The target was the PqqD family peptide modification chaperone of Paenibacillus macerans, possibly a single domain of it.

Target sequence: MSNICKKIKSPCHKVQDDLYLVLSPVGNMVALNESLYFIWDNCNGRKSSHDMAVKLYDLCTNKHEININQMESDIDDAIVSLLEDQLIVRV

Starting antibody Fv, numbered sequentially along each chain: VH: QVHLQQSGAELLRPGTSVKMSCKASGYVLVFDKIGWTKQRPGHGLEWIGDIRLGDGKTNYNEKFKGKATLTADKSSSTAYMQFSSLTSEDSAIYYCARWPIGGGRTYGFDYWGQGTSVTVSS VL: DIILTQDELSNPVTSGESVSISCRSSKSLLHKLGTSLLNWFLQRPGQSPQLLIYLASNRASGVSDRFSGSGSGTDFTLEISRVKAEDVGVYYCQQIFEFPLTFGGGTKLEIK

Predicted complex (target, then binder):
Amino acid sequence: MSNICKKIKSPCHKVQDDLYLVLSPVGNMVALNESLYFIWDNCNGRKSSHDMAVKLYDLCTNKHEININQMESDIDDAIVSLLEDQLIVRV
Amino acid sequence: QVHLQQSGAELLRPGTSVKMSCKASGYVLVFDKIGWTKQRPGHGLEWIGDIRLGDGKTNYNEKFKGKATLTADKSSSTAYMQFSSLTSEDSAIYYCARWPIGGGRTYGFDYWGQGTSVTVSS
Amino acid sequence: DIILTQDELSNPVTSGESVSISCRSSKSLLHKLGTSLLNWFLQRPGQSPQLLIYLASNRASGVSDRFSGSGSGTDFTLEISRVKAEDVGVYYCQQIFEFPLTFGGGTKLEIK
């Protein structure tokens, strides 16, 4: 089953490379690295984990070493984390 | 996932140079940074600098400017660190790492390479 | 440069006890958004450093809940409950508030 999610509009500040601070709707300050920020920002209520894997693949320096199924699995794990942090909701 | 594999141990004479490597495997993104740290017995850990793999942008600890040169080969996802004019004070273990500056959730990352031992002897 | 000071543990720790490791910063590490930019690492004998705690209080992925971080600004603590043999090593704090990034001198944990 595809993980189709939509990000909750939340204040976000880039502190430095690879560090974003996001204020969740329940008032928790959540830290995102660049990858989690990219995934969170791409949760628009329409993209599947595969759709996001295609976009993330374009950002890789080592495409020839990549198993896209593993990337989708890692994106599913990231979605679980973002759901636990209350930064996205399932659609 | 990122695994960082560092080049092997080096035994070198004073006044020479060394270039060590740090190869990232697994999927590696253009905005990822590789940081370098020096560890000598009794001296703890010192940050040397970092490099962004996508464009080669560097940050150096001022203490190591002129001593260390950081480069990257984007096509092979490999970062390099070159030390010049070696002295006995350069004998150390050198680690590369994808710095957890954000410290966010990981996907089972190994954040640090295994280290490269450099010994400078007369 | 920001200096991080870590106290030594004076004696080996008995297995199953709790231990607290301190880190004090020469400058406040508190970001204007309310989080402190301090990390904790463990380096086990013969191994590379491993991230334990990021941003003062957040456990890294896969790190046991026996580890907890607390503190803000200039004073930080790493708490280790029910200490086990696998916890032996040197614990380092690291600030990421400003360049150059700096580490504390380390706190060695030994089990008796």

All structures and binding outcomes here are model predictions, and experiments might show something different.

The first design combined heavy-chain F31I and R105K. In CDR-H1, F31 had rested against target E34, while R105 in CDR-H3 lay against target L36 and S81 and formed a salt bridge with E84. The design underperformed the starting antibody in silico. The isoleucine kept its predecessor's contact, but the lysine paired with target D85 and left L36 and S81. Lysine preserves the charge without arginine's broad guanidinium group, which may have cost some packing.

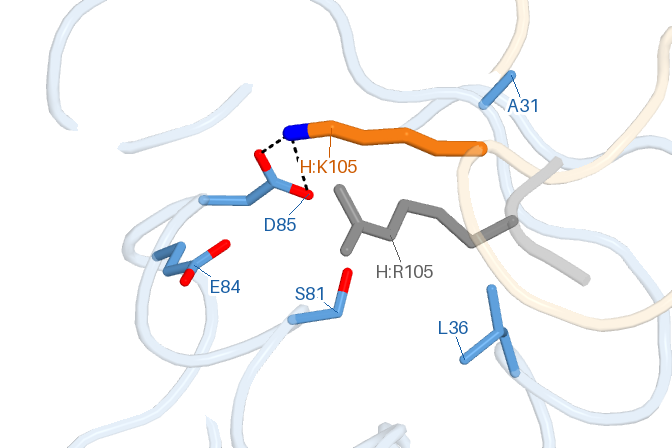
Heavy-chain R105K near target L36, S81, E84 and D85, with the old side chain gray, the new one orange and target residues blue. Throughout, dashed lines are the polar contacts of just the one model drawn; a bond that most other predictions lack is treated as absent in the text.

Heavy-chain G26Y, Y27R and G102D were tried next. The G26 backbone had hydrogen-bonded to target N62, Y27 had covered target I66, M71 and D74 and hydrogen-bonded to D74, and G102 had no stable partner. In silico, this design underperformed the parent, still the starting antibody. The pose moved, Y26 made no lasting contact, R27 only grazed target D74, and D102 brushed target N33 and L36. An arginine near an aspartate was apparently a poor exchange for a ring lying on nonpolar side chains.

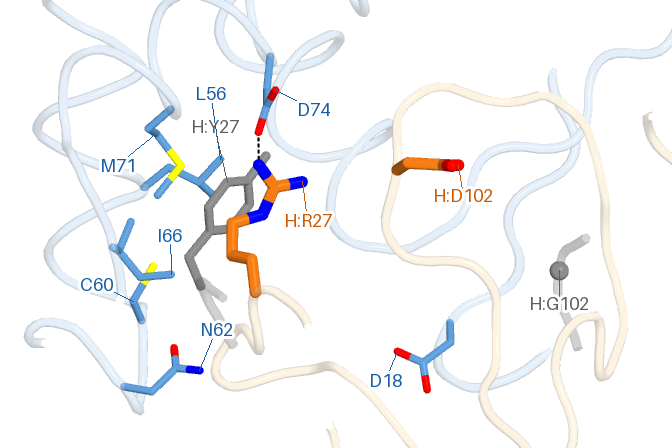
Heavy-chain Y27R and G102D with target D18, N62, I66, M71 and D74.

Heavy-chain K33R altered a CDR-H1 lysine salt-bridged to target D17, and light-chain L37A shortened a CDR-L1 leucine that skimmed target V15, Q16 and L19. The pair underperformed the parent in silico by a wide margin. The complex could not be modelled reliably, leaving no contacts to explain the result.

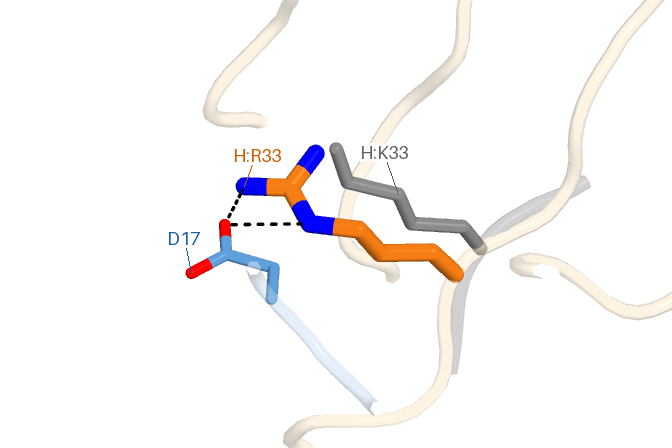
Heavy-chain K33R beside target D17.

Light-chain L33F and L55N changed leucines facing the target's strands: L33 in CDR-L1 had touched target H13 and L21, and L55 in CDR-L2 had touched target L19. This design underperformed in silico. The phenylalanine retained target H13 but traded L21 for M29, and the asparagine made only a faint contact with target A31. A polar amide probably suited this hydrophobic surface less well than leucine.

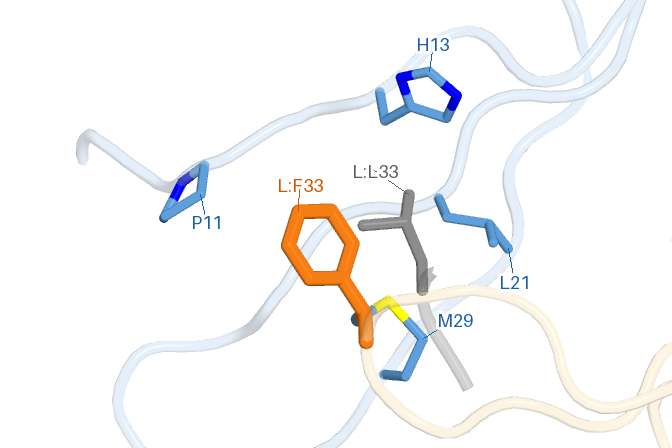
Light-chain L33F among target P11, H13, L21 and M29.

Heavy-chain L29W enlarged a CDR-H1 residue nestled against target L56, L59 and C60, while heavy-chain G104Y added a ring where CDR-H3 had just brushed target N33. In silico, the result underperformed the parent. The tryptophan met target S35 and L56 but left L59 and C60, suggesting that the indole fitted poorly in the leucine's place. The tyrosine only skirted target S81 and E84, and heavy-chain R52 lost its salt bridge to target D17.

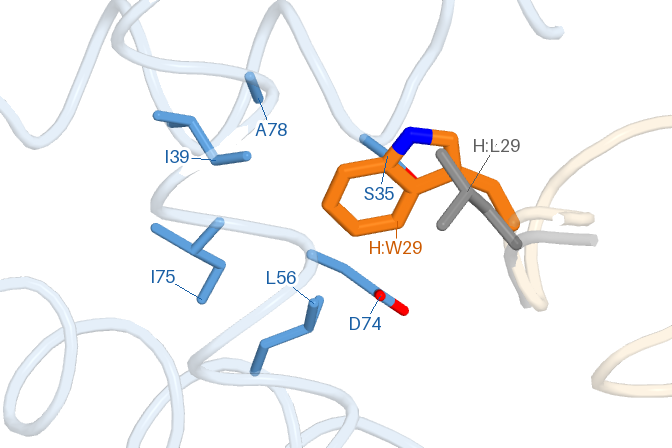
Heavy-chain L29W near target S35, I39 and L56, with the old binder laid onto the new pose.

Another design paired heavy-chain I101S, at a CDR-H3 residue loosely touching target D18 and L19, with light-chain L33V, at the leucine against target H13 and L21. It underperformed the parent in silico. Although S101 gained a backbone hydrogen bond to target S35, the shorter valine lost target H13, and heavy-chain V28 lost a backbone hydrogen bond to target T61. These losses may have outweighed the gains.

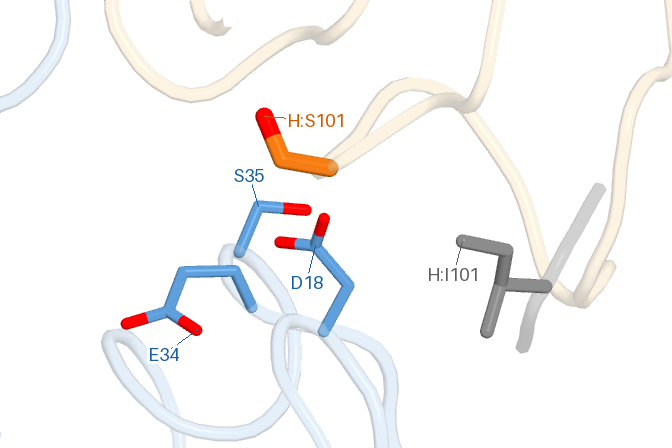
Heavy-chain I101S near target D18, E34 and S35, with the old binder laid onto the new pose.

Heavy-chain G104I and T106R both lay in CDR-H3, where the glycine had grazed target N33 and the threonine had no consistent contact. Together they outperformed the starting antibody in silico, and this design became the parent. The isoleucine settled against target L56, M71, D74 and I75, while the arginine lay along target S81 and formed a salt bridge with D85. The heavy-chain G103 backbone also bonded to target S35. Added nonpolar burial and charge pairing could each have contributed.

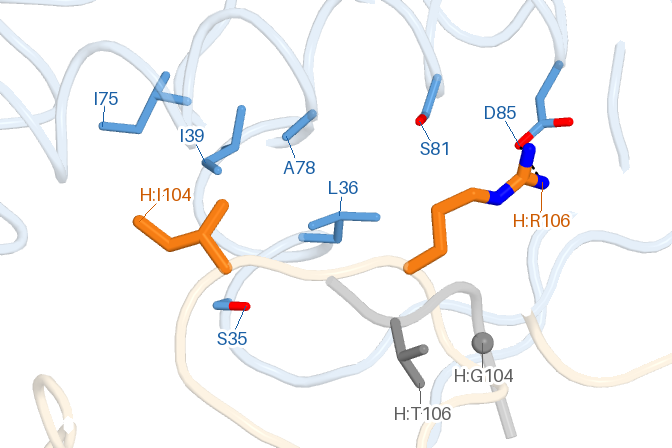
Heavy-chain G104I and T106R with target L36, I75, S81 and D85, the old binder laid onto the new pose.

On this parent, heavy-chain R52Y removed a CDR-H2 salt bridge to target D17, while heavy-chain I104A and R106V trimmed the residues reaching target L56 and I75, and S81 and D85, respectively. The design underperformed severely in silico. The tyrosine hydrogen-bonded to target D17, but heavy-chain K33 lost its own salt bridge there, and A104 and V106 made only glancing contacts around target N33. Heavy-chain R105 took over the pairing with target D85, evidently without offsetting the other losses.

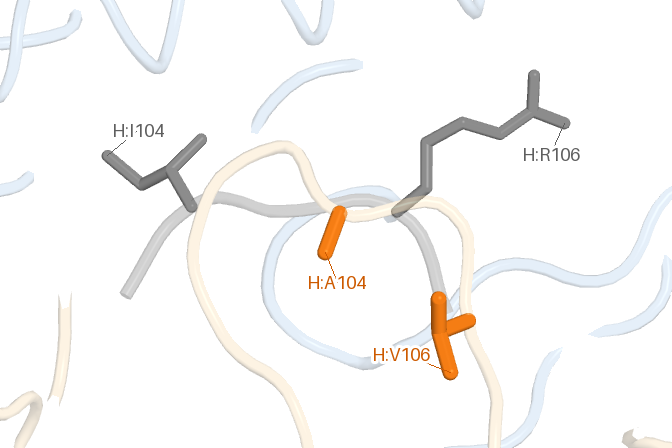
Heavy-chain I104A and R106V, with the old binder laid onto the new pose and no target residue close enough to draw.

Heavy-chain V30L lengthened a CDR-H1 residue that met target L59 through both packing and a backbone hydrogen bond, and light-chain K32N replaced a CDR-L1 lysine lying against target H13. In silico, the combination underperformed the parent. The leucine preserved the valine's contacts and added target T61, whereas the asparagine disengaged and light-chain H31 lost its hydrogen bond to target H13. The light-chain mutation therefore seemed the likelier cause.

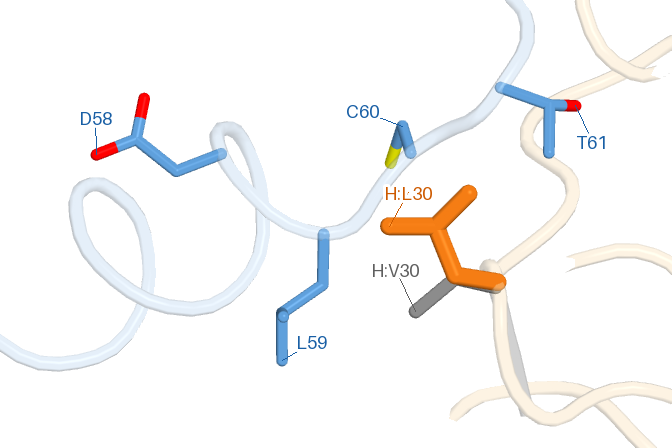
Heavy-chain V30L beside target D58, L59, C60 and T61.

Heavy-chain L29Y and G103H were combined with light-chain K32F. The original residues had contacted, in turn, target L56, L59 and C60, target S35 through a backbone hydrogen bond, and target H13. This design greatly underperformed the parent in silico. No dependable binding mode emerged, so the contacts could not show which of the new rings was responsible.

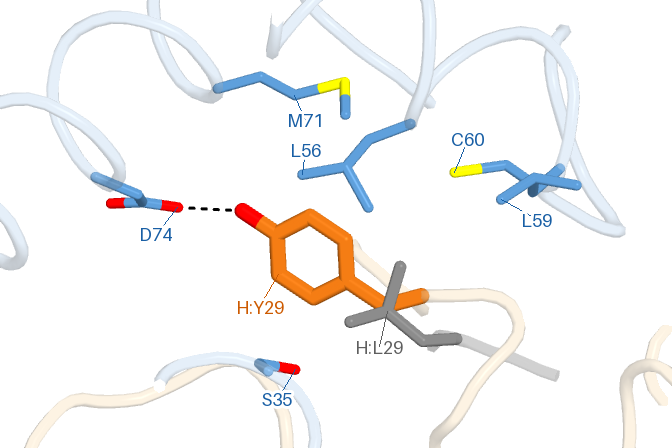
Heavy-chain L29Y with target S35, L56, L59, C60, M71 and D74.

Heavy-chain G26Y, V28Y and I104W followed. The G26 and V28 backbones had hydrogen-bonded to the target loop at T61 and N62, and I104 had occupied the patch around target L56 and I75. The design underperformed heavily in silico. The tryptophan made broad contact, including target I39, and Y26 reached target Q70 and D74. However, the backbone bonds from both CDR-H1 positions vanished, and heavy-chain L29 left target L59 and C60. Dislodging CDR-H1 probably cost more than the rings supplied.

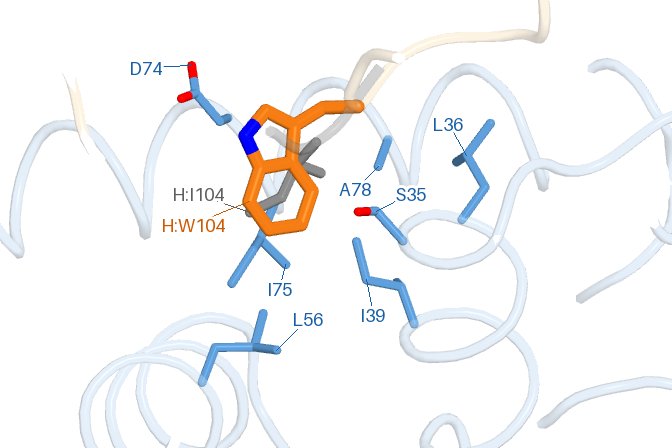
Heavy-chain I104W among target L36, I39, L56, D74 and I75.

Heavy-chain F31Q replaced the ring against target E34 and S35, and heavy-chain I104P replaced the isoleucine against target L56, M71, D74 and I75. In silico, this pair underperformed the parent by a large margin. The glutamine kept only target E34, the proline scarcely reached target N33, and heavy-chain G103 lost its bond to target S35. Proline's restricted backbone may have redirected CDR-H3, compounding the loss of the aromatic ring.

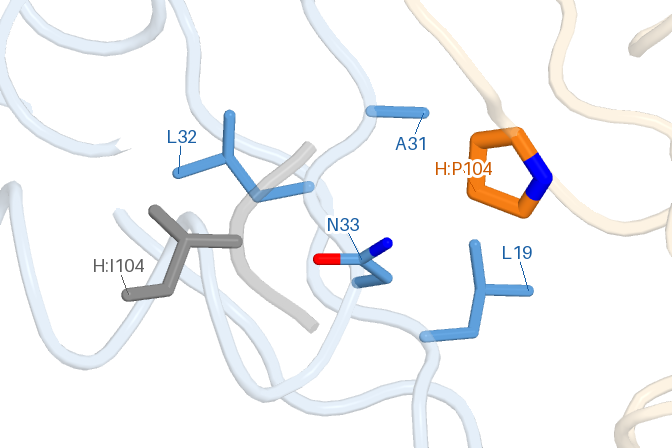
Heavy-chain I104P near target L19, A31, L32 and N33, with the old binder laid onto the new pose.

The next design carried heavy-chain V28A, I104F and R106N, altering the valine against target N62, the isoleucine beside target I75, and the arginine paired with target D85. It underperformed in silico. The alanine retained the backbone hydrogen bonds to target T61 and N62, although it lost the packing against N62. Neither F104 nor N106 held a lasting contact, so detachment of this part of CDR-H3 was a plausible cause.

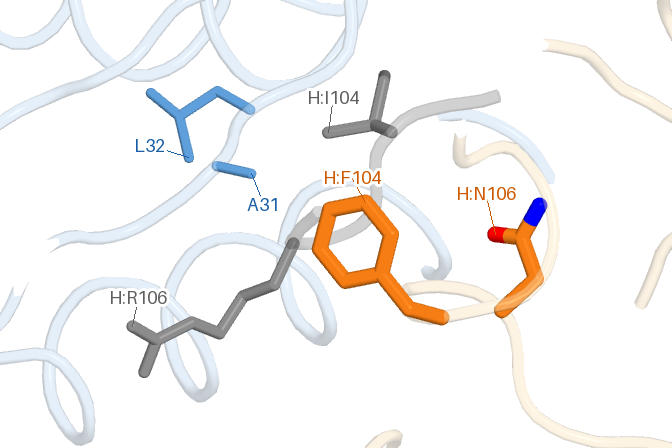
Heavy-chain I104F and R106N near target A31 and L32, with the old binder laid onto the new pose.

Heavy-chain L29E put a charge where leucine had met target L56, L59 and C60, and heavy-chain P100A changed a CDR-H3 residue that lightly touched target D18. The parent was retained, as this design underperformed it in silico. The glutamate hydrogen-bonded to target S35 and kept L56 but abandoned L59 and C60, while the alanine remained peripheral. A carboxylate is costly to bury and probably suited this hydrophobic site poorly.

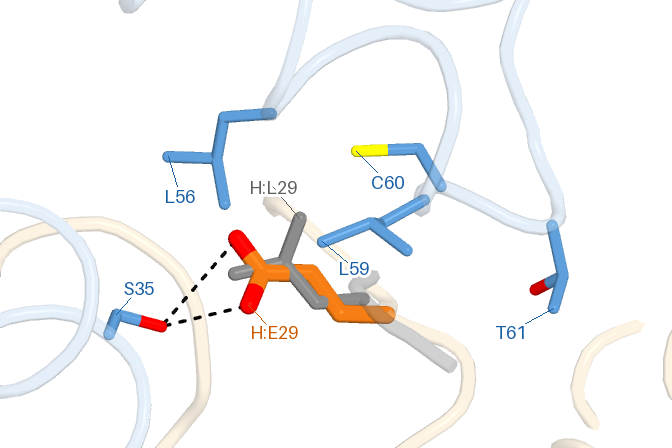
Heavy-chain L29E with target S35, L56, L59, C60 and T61.

Heavy-chain L29Q, F31T and R106W replaced the leucine at that same site, the phenylalanine against target E34 and S35, and the arginine bridging to target D85. In silico, the design underperformed markedly. The glutamine made only a hydrogen bond to target S35, and the threonine hardly touched target E34. The tryptophan moved into the patch around target L36, L56 and I75, but this apparently could not repay the lost salt bridge and CDR-H1 packing.

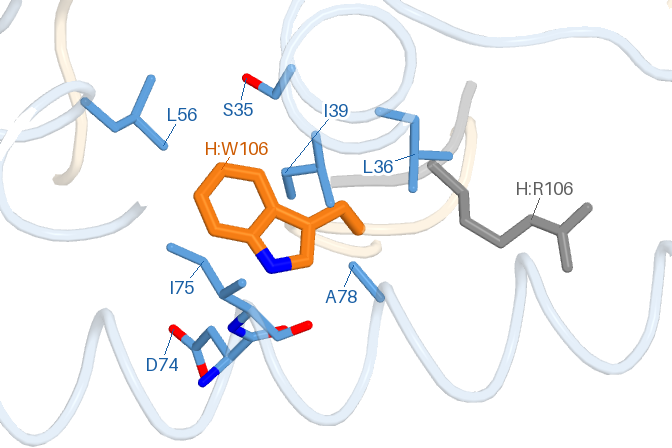
Heavy-chain R106W among target L36, L56, D74 and I75, with the old binder laid onto the new pose.

Heavy-chain L29Y was then paired with light-chain N58K. The leucine had contacted target L56, L59 and C60, and the asparagine, in CDR-L2, had no regular partner. This design outperformed the parent in silico and replaced it. The tyrosine kept the leucine's contacts and extended to target M71, while the lysine hydrogen-bonded to the backbone of target M29. Either could have helped. The result also suggested that the earlier design containing L29Y had suffered from its accompanying mutations.

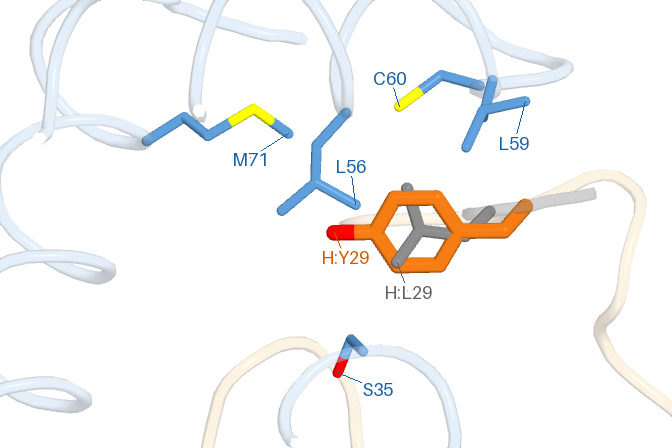
Heavy-chain L29Y against target S35, L56, L59, C60 and M71.

Heavy-chain K33V, I104G and R105S were introduced into the new parent. K33 had been salt-bridged to target D17, I104 now contacted only target D74 and I75, and R105 merely brushed target L36. The design outperformed the parent in silico, and all its mutations were carried forward. The valine grazed target D17 and D18, and the glycine and serine made no stable contacts. Heavy-chain K57 took up a salt bridge with target D17, and light-chain Y54 met target A31, although heavy-chain R52 came near the like charge of target K14. The contacts did not fully explain the gain, but heavy-chain Y29 may have made the isoleucine redundant by covering target L56 and M71.

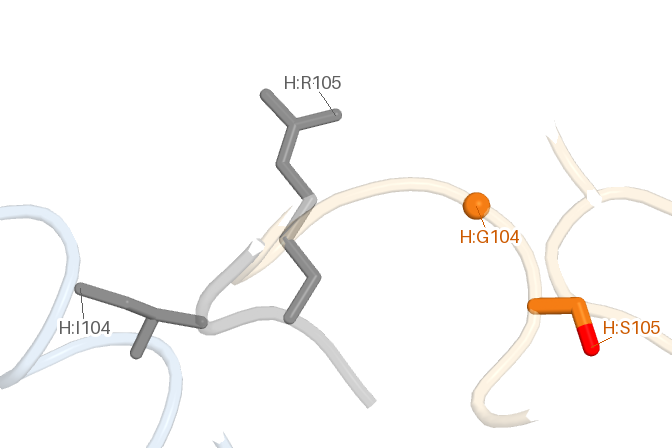
Heavy-chain I104G and R105S, with the old binder laid onto the new pose and no target residue close enough to draw.

Light-chain L33G removed a side chain now resting against target M29, and light-chain L101H changed a CDR-L3 residue at the fringe of target Q16. In silico, this design underperformed the parent. The glycine made only slight contact with target M29, light-chain K58 also lost its packing there, and the histidine stayed marginal. Reduced cover of the methionine was the likely cost.

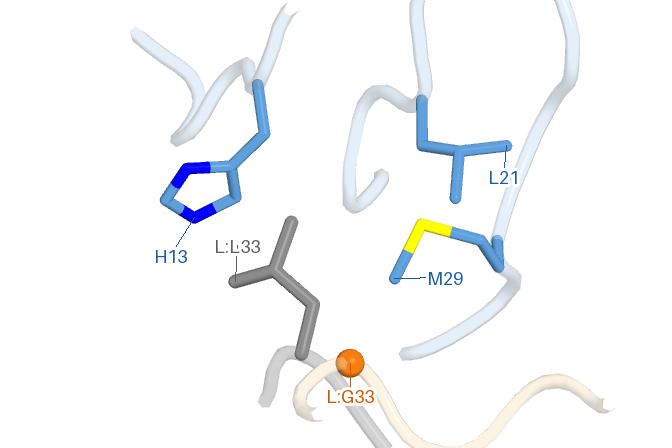
Light-chain L33G near target H13, L21 and M29.

The best design overall thus carried heavy-chain L29Y, K33V, R105S and T106R and light-chain N58K, with heavy-chain position 104 restored to glycine. It far outperformed the starting antibody in silico, and its interface was predicted with confidence.

Final sequence: VH: QVHLQQSGAELLRPGTSVKMSCKASGYVYVFDVIGWTKQRPGHGLEWIGDIRLGDGKTNYNEKFKGKATLTADKSSSTAYMQFSSLTSEDSAIYYCARWPIGGGSRYGFDYWGQGTSVTVSS VL: DIILTQDELSNPVTSGESVSISCRSSKSLLHKLGTSLLNWFLQRPGQSPQLLIYLASKRASGVSDRFSGSGSGTDFTLEISRVKAEDVGVYYCQQIFEFPLTFGGGTKLEIK

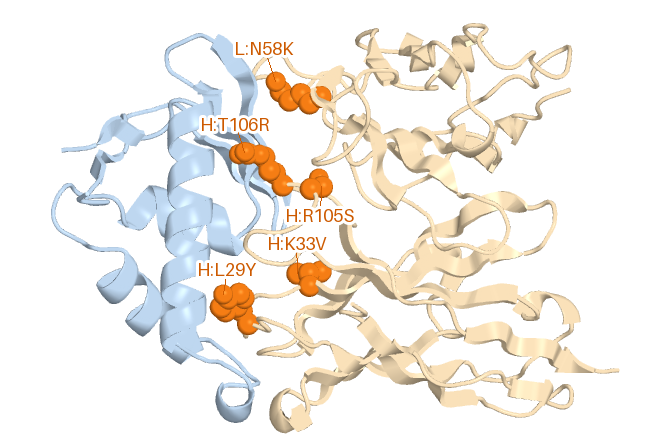
The final complex, with the target pale blue, the binder pale orange and side chains differing from the start as orange spheres.

Because mutations were always made in combination, individual preferences remained inferences. The predictions favored an intact CDR-H1, with the backbones of heavy-chain G26, V28 and V30 bonded to the target segment from L59 to N62. They favored aromatic side chains alongside: heavy-chain Y27 against target I66, M71 and D74, Y29 against target L56, L59, C60 and M71, and F31 against target E34, S35, L56 and L59. Positive charge was favored opposite the target's aspartates, with heavy-chain R106 at D85 and heavy-chain R52 and K57 at D17. Heavy-chain positions 33, 104 and 105 could be small in this setting. On the target's strands, the predictions favored light-chain H31 and K32 at H13, light-chain L33 and K58 at M29, and light-chain L55 at L21.

The predictions argued against tyrosine at heavy-chain 26 or 28, against tryptophan, glutamate or glutamine at heavy-chain 29, and against losing the rings at heavy-chain 27 and 31. They likewise disfavored replacing heavy-chain R106 or the light-chain leucines, and adding bulky CDR-H3 side chains at the expense of backbone hydrogen bonds and salt bridges.